Side-chain swaps in a nanobody against a DUF7426 family protein

The target was a DUF7426 family protein from Brachybacterium massiliense, or possibly one domain of it: MKDLSAFAADTLDINLGRGRKVSIDPPSAADGAKLAALVTLGAAVATNDVNDGVNAIAQNLLKDLDTEGLHRLAVGDAYDTMLEQGWPGKDVETVCTYATYYWTFGEDTADQILESREKGPRGKLRRRGRN

The starting binder was a nanobody, numbered here sequentially rather than by an antibody scheme: QVQLQESGGGLVQAGGSLRLSCTVSGRLTSISAIGWFRQAAGKGREFVAAMNWSDGTTYHTDSVKGRFTISKDSAKNTMYLQMNSLKPEDTAVYYCAHGYVLFGELLPQVVANWGQGTQVTVSS

The two are predicted to dock like this:
Amino acid sequence: MKDLSAFAADTLDINLGRGRKVSIDPPSAADGAKLAALVTLGAAVATNDVNDGVNAIAQNLLKDLDTEGLHRLAVGDAYDTMLEQGWPGKDVETVCTYATYYWTFGEDTADQILESREKGPRGKLRRRGRN
Amino acid sequence: QVQLQESGGGLVQAGGSLRLSCTVSGRLTSISAIGWFRQAAGKGREFVAAMNWSDGTTYHTDSVKGRFTISKDSAKNTMYLQMNSLKPEDTAVYYCAHGYVLFGELLPQVVANWGQGTQVTVSS
């Protein structure tokens, strides 16, 4: 049996401080594809470049999606951890946004997206005590 | 499938007011938004205002901000557009629309379903 364990995807571990910690499993191939499609939709909307093909794909992805489904797509079972611990909605949205870009493009892009929204002191450094 | 029925259009003099209604039936989710677009003669449809159906967050295009107010009556599943200080430039067919909010942002170019439209005419 070939051992490829050194190349397996790892969890994304997030610490917002004050006891708010969560580990996010890598998404399935299917969920990863849905995340990528949603990010692509966001980019197309932001540039006013929504065509019939993008609209059809978006509607098929969105037709039965709700907030729980969207969060679970982005962070999997970590959503249950955040609910059980009573996380503020803003923190849930921050983690879901970060995870979405992290799984789609990697850490550097996810850090850049988060930094551009917060105007922090430095790129990858925490603004509010996050590690 | 979400169904949308508009009412309340008509003829009004400039400076006047009009309230549009949109009755919503069918399955909405917590990422659904209900809102209004308008189409003047010879132009494309443009976004006017919307509300995230679950949390009530509102969105307005700049040209109507302060003059138009969007609200809902959850008991009647009805969305309202209160249009005040109407101008001839507001003359259009107004469409109710079912759209989406993702990660806190409205997606006004992605519309799942449209109403049939109601004419608003603002005379000089």
């Amino acid at each position: 049996m070939k051992d490829l364990s050194a190349f397996a995807a790892d969890t994304l571990d997030i610490n917002l401080g004050r006891g708010r910690k969560v580990s996010i499993d890598p998404p399935s191939a299917a969920d990863g594809a849905k995340l990528a499609a949603l990010v692509t939709l966001g980019a197309a909307v932001a540039t006013n470049d929504v065509n019939d093909g993008v609209n059809a794909i978006a509607q098929n992805l969105l037709k039965d999606l709700d907030t729980e489904g969207l969060h679970r797509l982005a962070v999997g079972d970590a959503y249950d951890t955040m609910l059980e611990q009573g996380w503020p909605g803003k923190d849930v949205e921050t983690v879901c946004t970060y995870a979405t870009y992290y799984w789609t493009f990697g850490e550097d892009t996810a850090d850049q997206i988060l930094e551009s929204r917060e105007k922090g002191p430095r790129g990858k450094l925490r603004r509010r005590g996050r590690n | 499938q979400v169904q949308l029925q508009e009412s309340g259009g008509g003829l009004v003099q400039a400076g006047g007011s009009l309230r549009l209604s949109c009755t919503v039936s069918g399955r909405l989710t917590s990422i659904s938004a209900i809102g209004w677009f308008r189409q003047a003669a010879g132009k494309g449809r443009e976004f006017v205002a919307a509300m995230n159906w679950s949390d009530g967050t509102t969105y307005h295009t700049d040209s109507v901000k302060g003059r138009f107010t969007i609200s809902k009556d959850s008991a009647k599943n009805t969305m309202y557009l209160q249009m005040n200080s109407l101008k001839p430039e507001d003359t259009a067919v107004y469409y109710c629309a079912h759209g989406y909010v993702l990660f806190g942002e409205l997606l006004p170019q992605v519309v799942a379903n449209w109403g049939q439209g109601t004419q608003v005419t603002v005379s000089s």

The site was largely helical, with a hydrophobic surface formed by target Leu38, Leu41, Val45, Leu62 and Leu70, and loops carrying target Asn48, Val50 and Asp64 to Asp66. In the binder's CDR1 loop, Thr29, Ser30 and Ile31 met target Leu65 to Thr67. In CDR3, Tyr100, Leu102 and Phe103 covered target Leu62 and Leu70, Leu107 and Gln109 lay near target Val45, and the backbone of Val111 hydrogen-bonded to target Gln59. All structures here were computed, and each effect on binding reflects a prediction model's assessment of the interface, not a measurement.

The first variant, Gln109Leu/Val110Ile, improved predicted binding over the starting design. Val110 had only grazed the surface, whereas the larger isoleucine rested against target Leu41. Leu109 gave up glutamine's hydrogen bond to target Asn48 and most of its packing. The binder also shifted, bringing Phe103 against target His71, so the source of the gain was unclear. This became the best design so far.

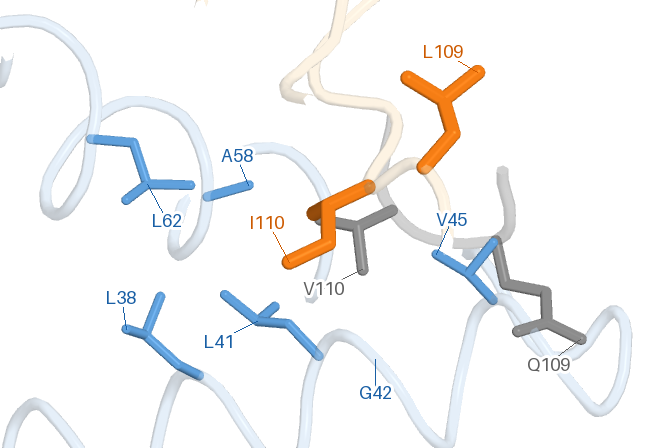
Gln109Leu/Val110Ile near target Leu41 and Val45, with the old binder laid onto the new pose, old side chains in gray, new ones in orange and target residues in blue. Throughout, dashed lines are the polar contacts of just the one model drawn; some don't hold up in repeat predictions, and the text doesn't count them.

Adding Ser30Leu/Leu107Pro made the modelled interaction much weaker. Ser30 had hydrogen-bonded to both the backbone and side chain of target Thr67, which a leucine side chain cannot do. Leu107 had touched target Tyr101, and proline may have distorted CDR3. The variant could not be placed reliably on the target, leaving both explanations tentative, and it was dropped.

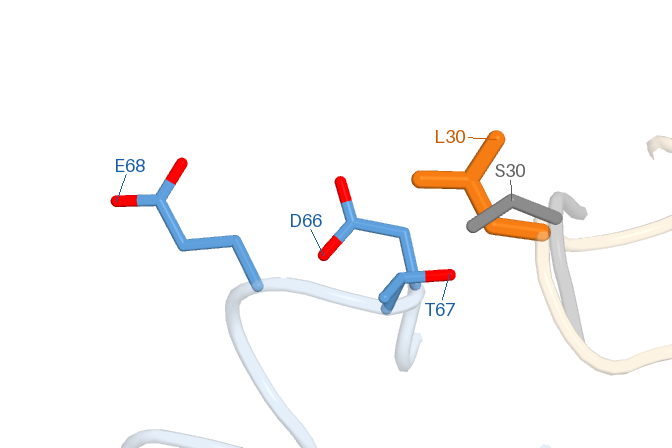
Ser30Leu beside target Asp66, Thr67 and Glu68, with the variant laid onto the earlier design's pose.

Gly99Leu/Leu109Gln was predicted to be beneficial. Where Leu109 had merely brushed target Val45, the restored glutamine hydrogen-bonded to that residue's backbone and to target Asn48 and Asn55, suggesting that this edge of the site suited a polar residue. The pose moved again, and Phe103 settled against target Leu38 and Thr100. Position 99 made no consistent contact before or after, so any contribution from it was probably indirect. Both swaps were kept, alongside Ile110.

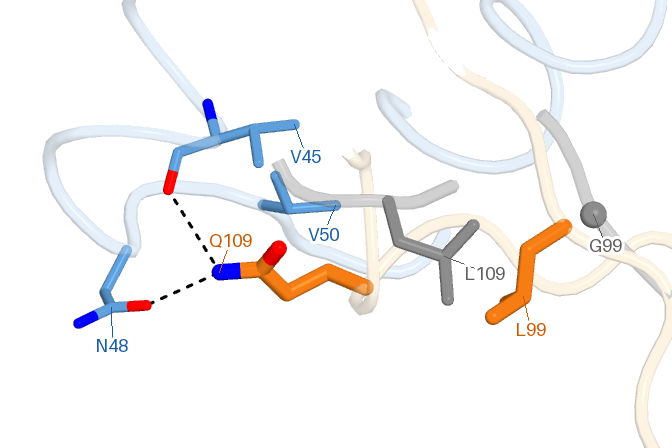
Gly99Leu/Leu109Gln with target Val45, Asn48 and Val50, the old binder superimposed on the new pose.

With Ile31Thr/Tyr100Pro, predicted binding was sharply reduced. Ile31 had lain against target Leu65 and Asp66, and Tyr100 against target Leu62. Threonine offers less hydrophobic surface and proline restricts the backbone, so either could explain why no dependable pose emerged. Neither was retained.

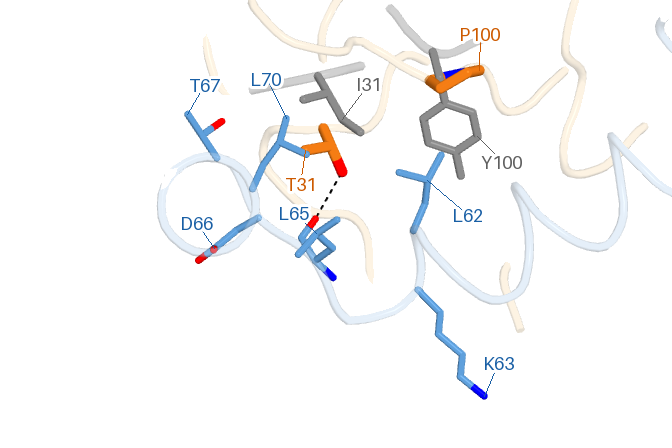
Ile31Thr/Tyr100Pro near target Leu62, Leu65 and Asp66.

Gln109Lys/Ile110Thr was predicted to be strongly deleterious and was discarded. The binder's placement became uncertain, so only the old contacts offered clues. Lysine lacks the amide that had bonded to target Asn48, and the smaller, polar threonine was probably a poor substitute for isoleucine against target Leu41 and Ala58.

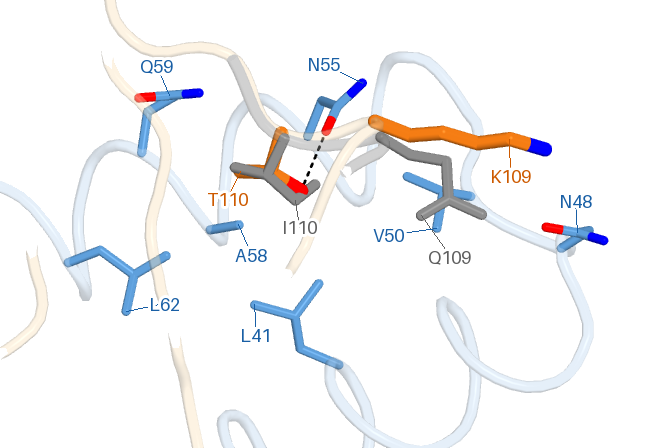
Gln109Lys/Ile110Thr among target Leu41, Asn48, Val50 and Ala58.

Arg27Lys/Pro108Leu left predicted binding essentially unchanged. Lysine did not maintain arginine's salt bridge to target Asp64, and Leu108 lost proline's glancing contact with target Val45. Neither contact appeared essential, a reminder that a salt bridge in a model may contribute little. The best design so far stayed as it was.

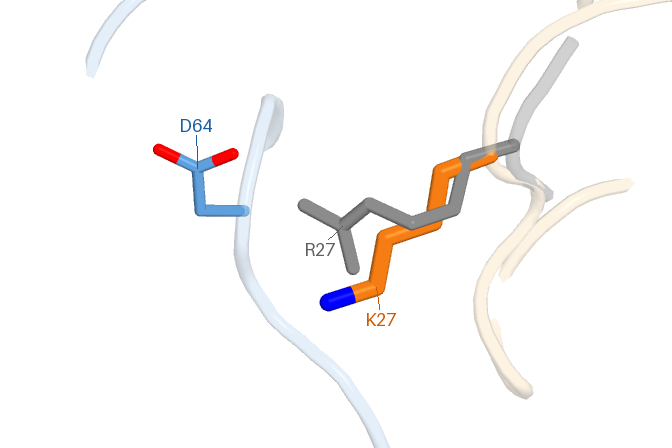
Arg27Lys beside target Asp64.

The modelled interaction became far weaker with Ile31Val/Phe103Ser, which yielded no trustworthy pose and was set aside. Phe103 had packed against target Leu38, Leu70 and Thr100, a patch that serine is too small and polar to cover. Losing the ring was a plausible cause, although Ile31 had also been shortened beside target Leu65 and Asp66.

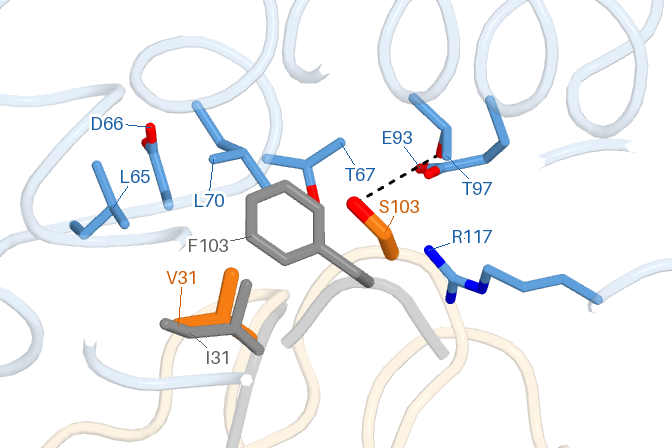
Ile31Val/Phe103Ser with target Leu65, Asp66, Leu70 and Arg117.

Ser30Asn/Tyr100Ala greatly reduced predicted binding and was not kept. Alanine removed the ring that had covered target Leu62, while asparagine changed the reach of the group bonding to target Thr67. With no reliable structure for the variant, neither effect could be confirmed.

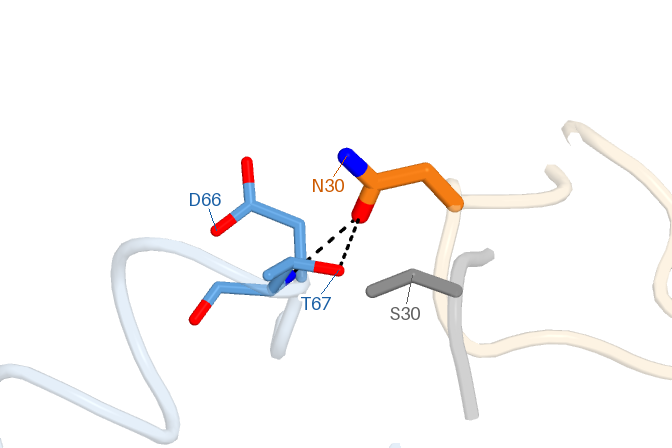
Ser30Asn next to target Asp66 and Thr67.

Glu105Gln/Pro108Asp strengthened the modelled interaction. Glu105 had scarcely reached target Arg117, but Gln105 sat against target Gly42 and hydrogen-bonded to its backbone. Glycine leaves the main chain accessible, and an amide can donate a hydrogen bond where a carboxylate cannot, which may explain the fit. Asp108, like proline, only skimmed target Val45, though it could have altered the loop's shape, and Ile110 gained contact with target Val50. Both swaps entered the best design so far.

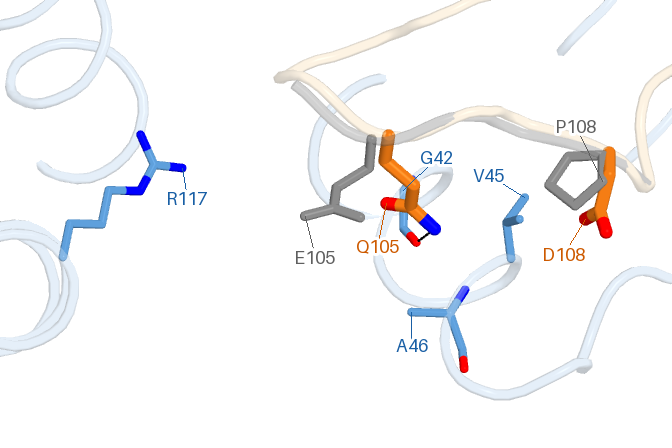
Glu105Gln/Pro108Asp with target Gly42, Val45, Ala46 and Arg117.

For Tyr100Gly/Gln105His, predicted binding fell steeply, and the pair was rejected. No convincing pose was found. Glycine removed the side chain facing target Leu62 and probably loosened the loop, while a rigid histidine ring may have been unable to reproduce glutamine's bond to target Gly42.

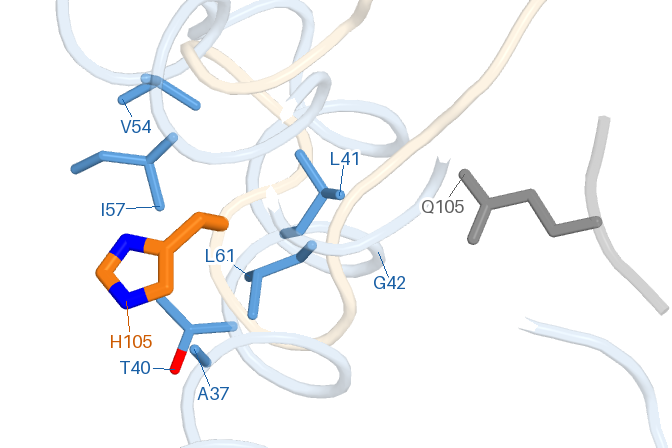
Gln105His near target Leu41 and Gly42, with the variant placed on the earlier design's pose.

Ser30Asp/Tyr100His improved predicted binding. Aspartate preserved serine's hydrogen bonding to target Thr67 and added packing against it, consistent with a carboxylate's ability to accept bonds from backbone and hydroxyl groups. Histidine kept a ring, now smaller, against target Leu62. Elsewhere, Gln105 gained contact with target Val45 and Ala46, and Leu107 with target Leu62. Neither swap could be credited alone, and both were carried forward.

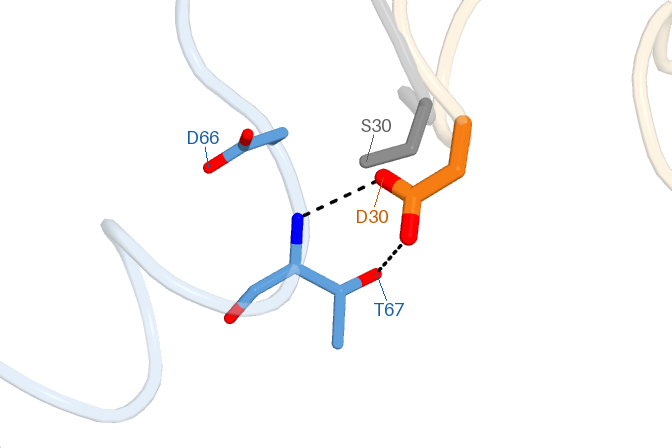
Ser30Asp beside target Asp66 and Thr67.

Leu107Gln/Asp108Glu was predicted to be highly deleterious and was dropped. Leu107 had bridged target Val45 and Leu62, whereas glutamine only grazed target Gly42, and Glu108 found no steady partner. The binder shifted, Phe103 left target Leu38, and Gln105 lost its packing on target Val45 and Ala46. A polar amide was probably ill suited to the space between two hydrophobic side chains.

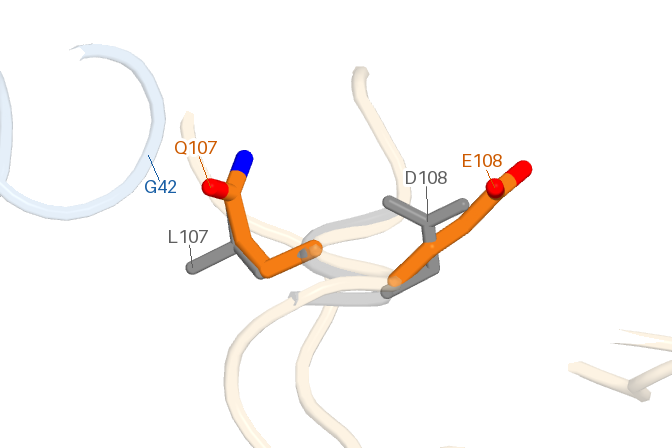
Leu107Gln/Asp108Glu with target Gly42, the old binder overlaid on the new pose.

With Asp30Asn/Val111Ile, the modelled interaction got weaker, and the best design so far stood. Asn30 made the same contacts with target Thr67 as aspartate, and Ile111 kept the backbone hydrogen bond to target Gln59. The contacts did not explain the decline.

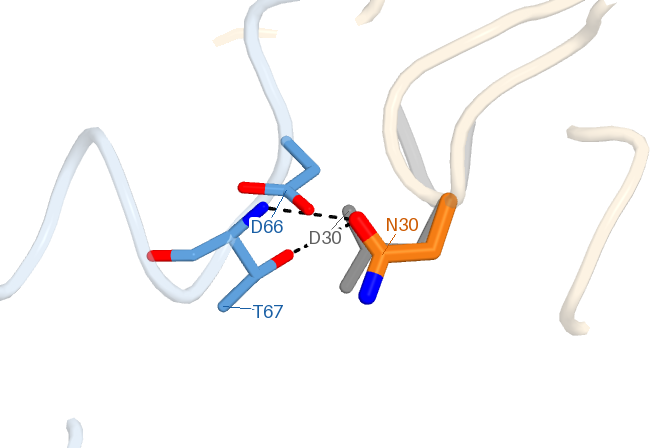
Asp30Asn alongside target Asp66 and Thr67.

His100Tyr/Leu102Trp reduced predicted binding by a wide margin and was not adopted. Tyrosine still touched target Leu62, and tryptophan reached target Leu70 while keeping leucine's contact with target Leu38. However, the pose changed and Phe103 lost target Leu38 and Val39, suggesting that the bulky indole had displaced its neighbour.

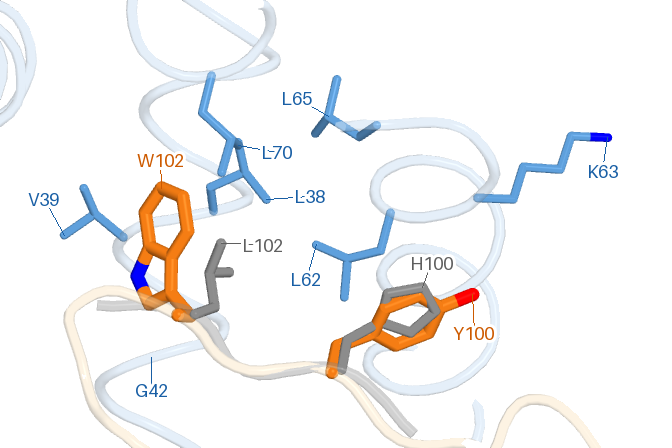
His100Tyr/Leu102Trp among target Leu38, Val39, Leu62 and Leu70.

Phe103Trp/Gln109Tyr weakened the modelled interaction severely and was discarded. In a shifted pose, Trp103 exchanged target Leu38 and Val39 for target Ala74, Glu93 and Cys96. Tyr109 leaned on target Val45 but made none of glutamine's hydrogen bonds. A new salt bridge between binder Asp108 and target Arg117 evidently did not compensate.

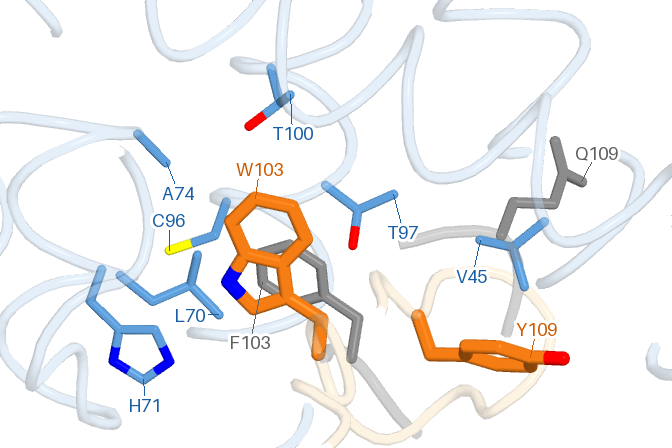
Phe103Trp/Gln109Tyr with target Val45, Leu70, Ala74 and Cys96, the old binder laid onto the new pose.

Thr29Asn/Leu106Pro was predicted to be strongly deleterious and was not retained. Asparagine hydrogen-bonded to more of the target backbone but lost threonine's packing along target Asp64 to Asp66. Leu106 had hardly touched target Val45, and Pro106 made no steady contact, yet neighbouring Gln105 lost its packing on target Val45 and Ala46. Proline may therefore have bent the loop away.

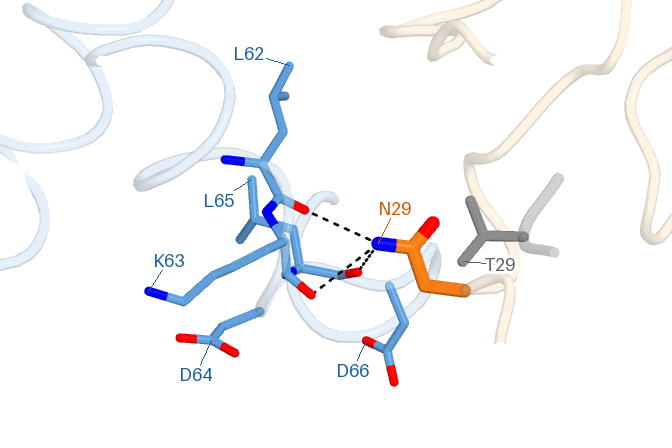
Thr29Asn beside the target stretch from Leu62 to Asp66.

The best design overall carried Ser30Asp/Gly99Leu/Tyr100His/Glu105Gln/Pro108Asp/Val110Ile. Its interface was modelled with confidence, and its predicted binding was greatly improved over the start.

Its sequence was: QVQLQESGGGLVQAGGSLRLSCTVSGRLTDISAIGWFRQAAGKGREFVAAMNWSDGTTYHTDSVKGRFTISKDSAKNTMYLQMNSLKPEDTAVYYCAHLHVLFGQLLDQIVANWGQGTQVTVSS

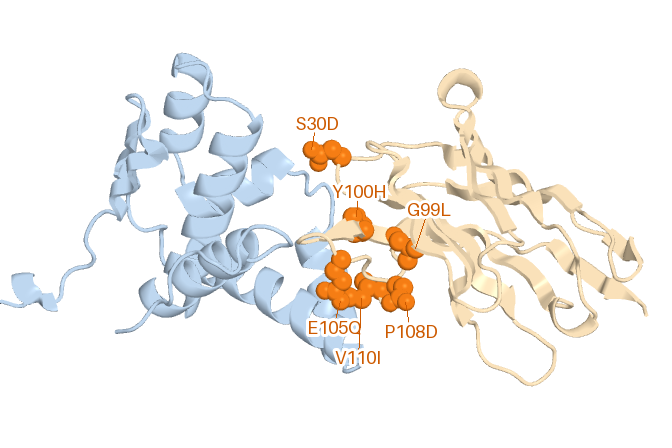
The whole final complex, with the target in pale blue, the binder in pale orange and side chains that differ from the start as orange spheres.

For this target, the predictions favored hydrophobic CDR3 side chains across the helices: Leu102 and Phe103 around target Leu38, Leu107 between target Val45 and Leu62, and Ile110 against target Leu41. Position 100 fared best with a ring facing target Leu62, histidine in the final design. Polar anchors completed the interface, with Asp30 at target Thr67, Gln105 at target Gly42 and Gln109 at target Asn48, while Thr29 and Ile31 packed along target Leu65 and Asp66.

The predictions disfavored variants that put small or polar residues at positions 103, 107 or 110, tryptophan at 102 or 103, or proline at 100, 106 or 107. Because the swaps came in pairs, each of these preferences remained an inference, but added bulk or an extra hydrogen bond did not pay when the surrounding packing was lost.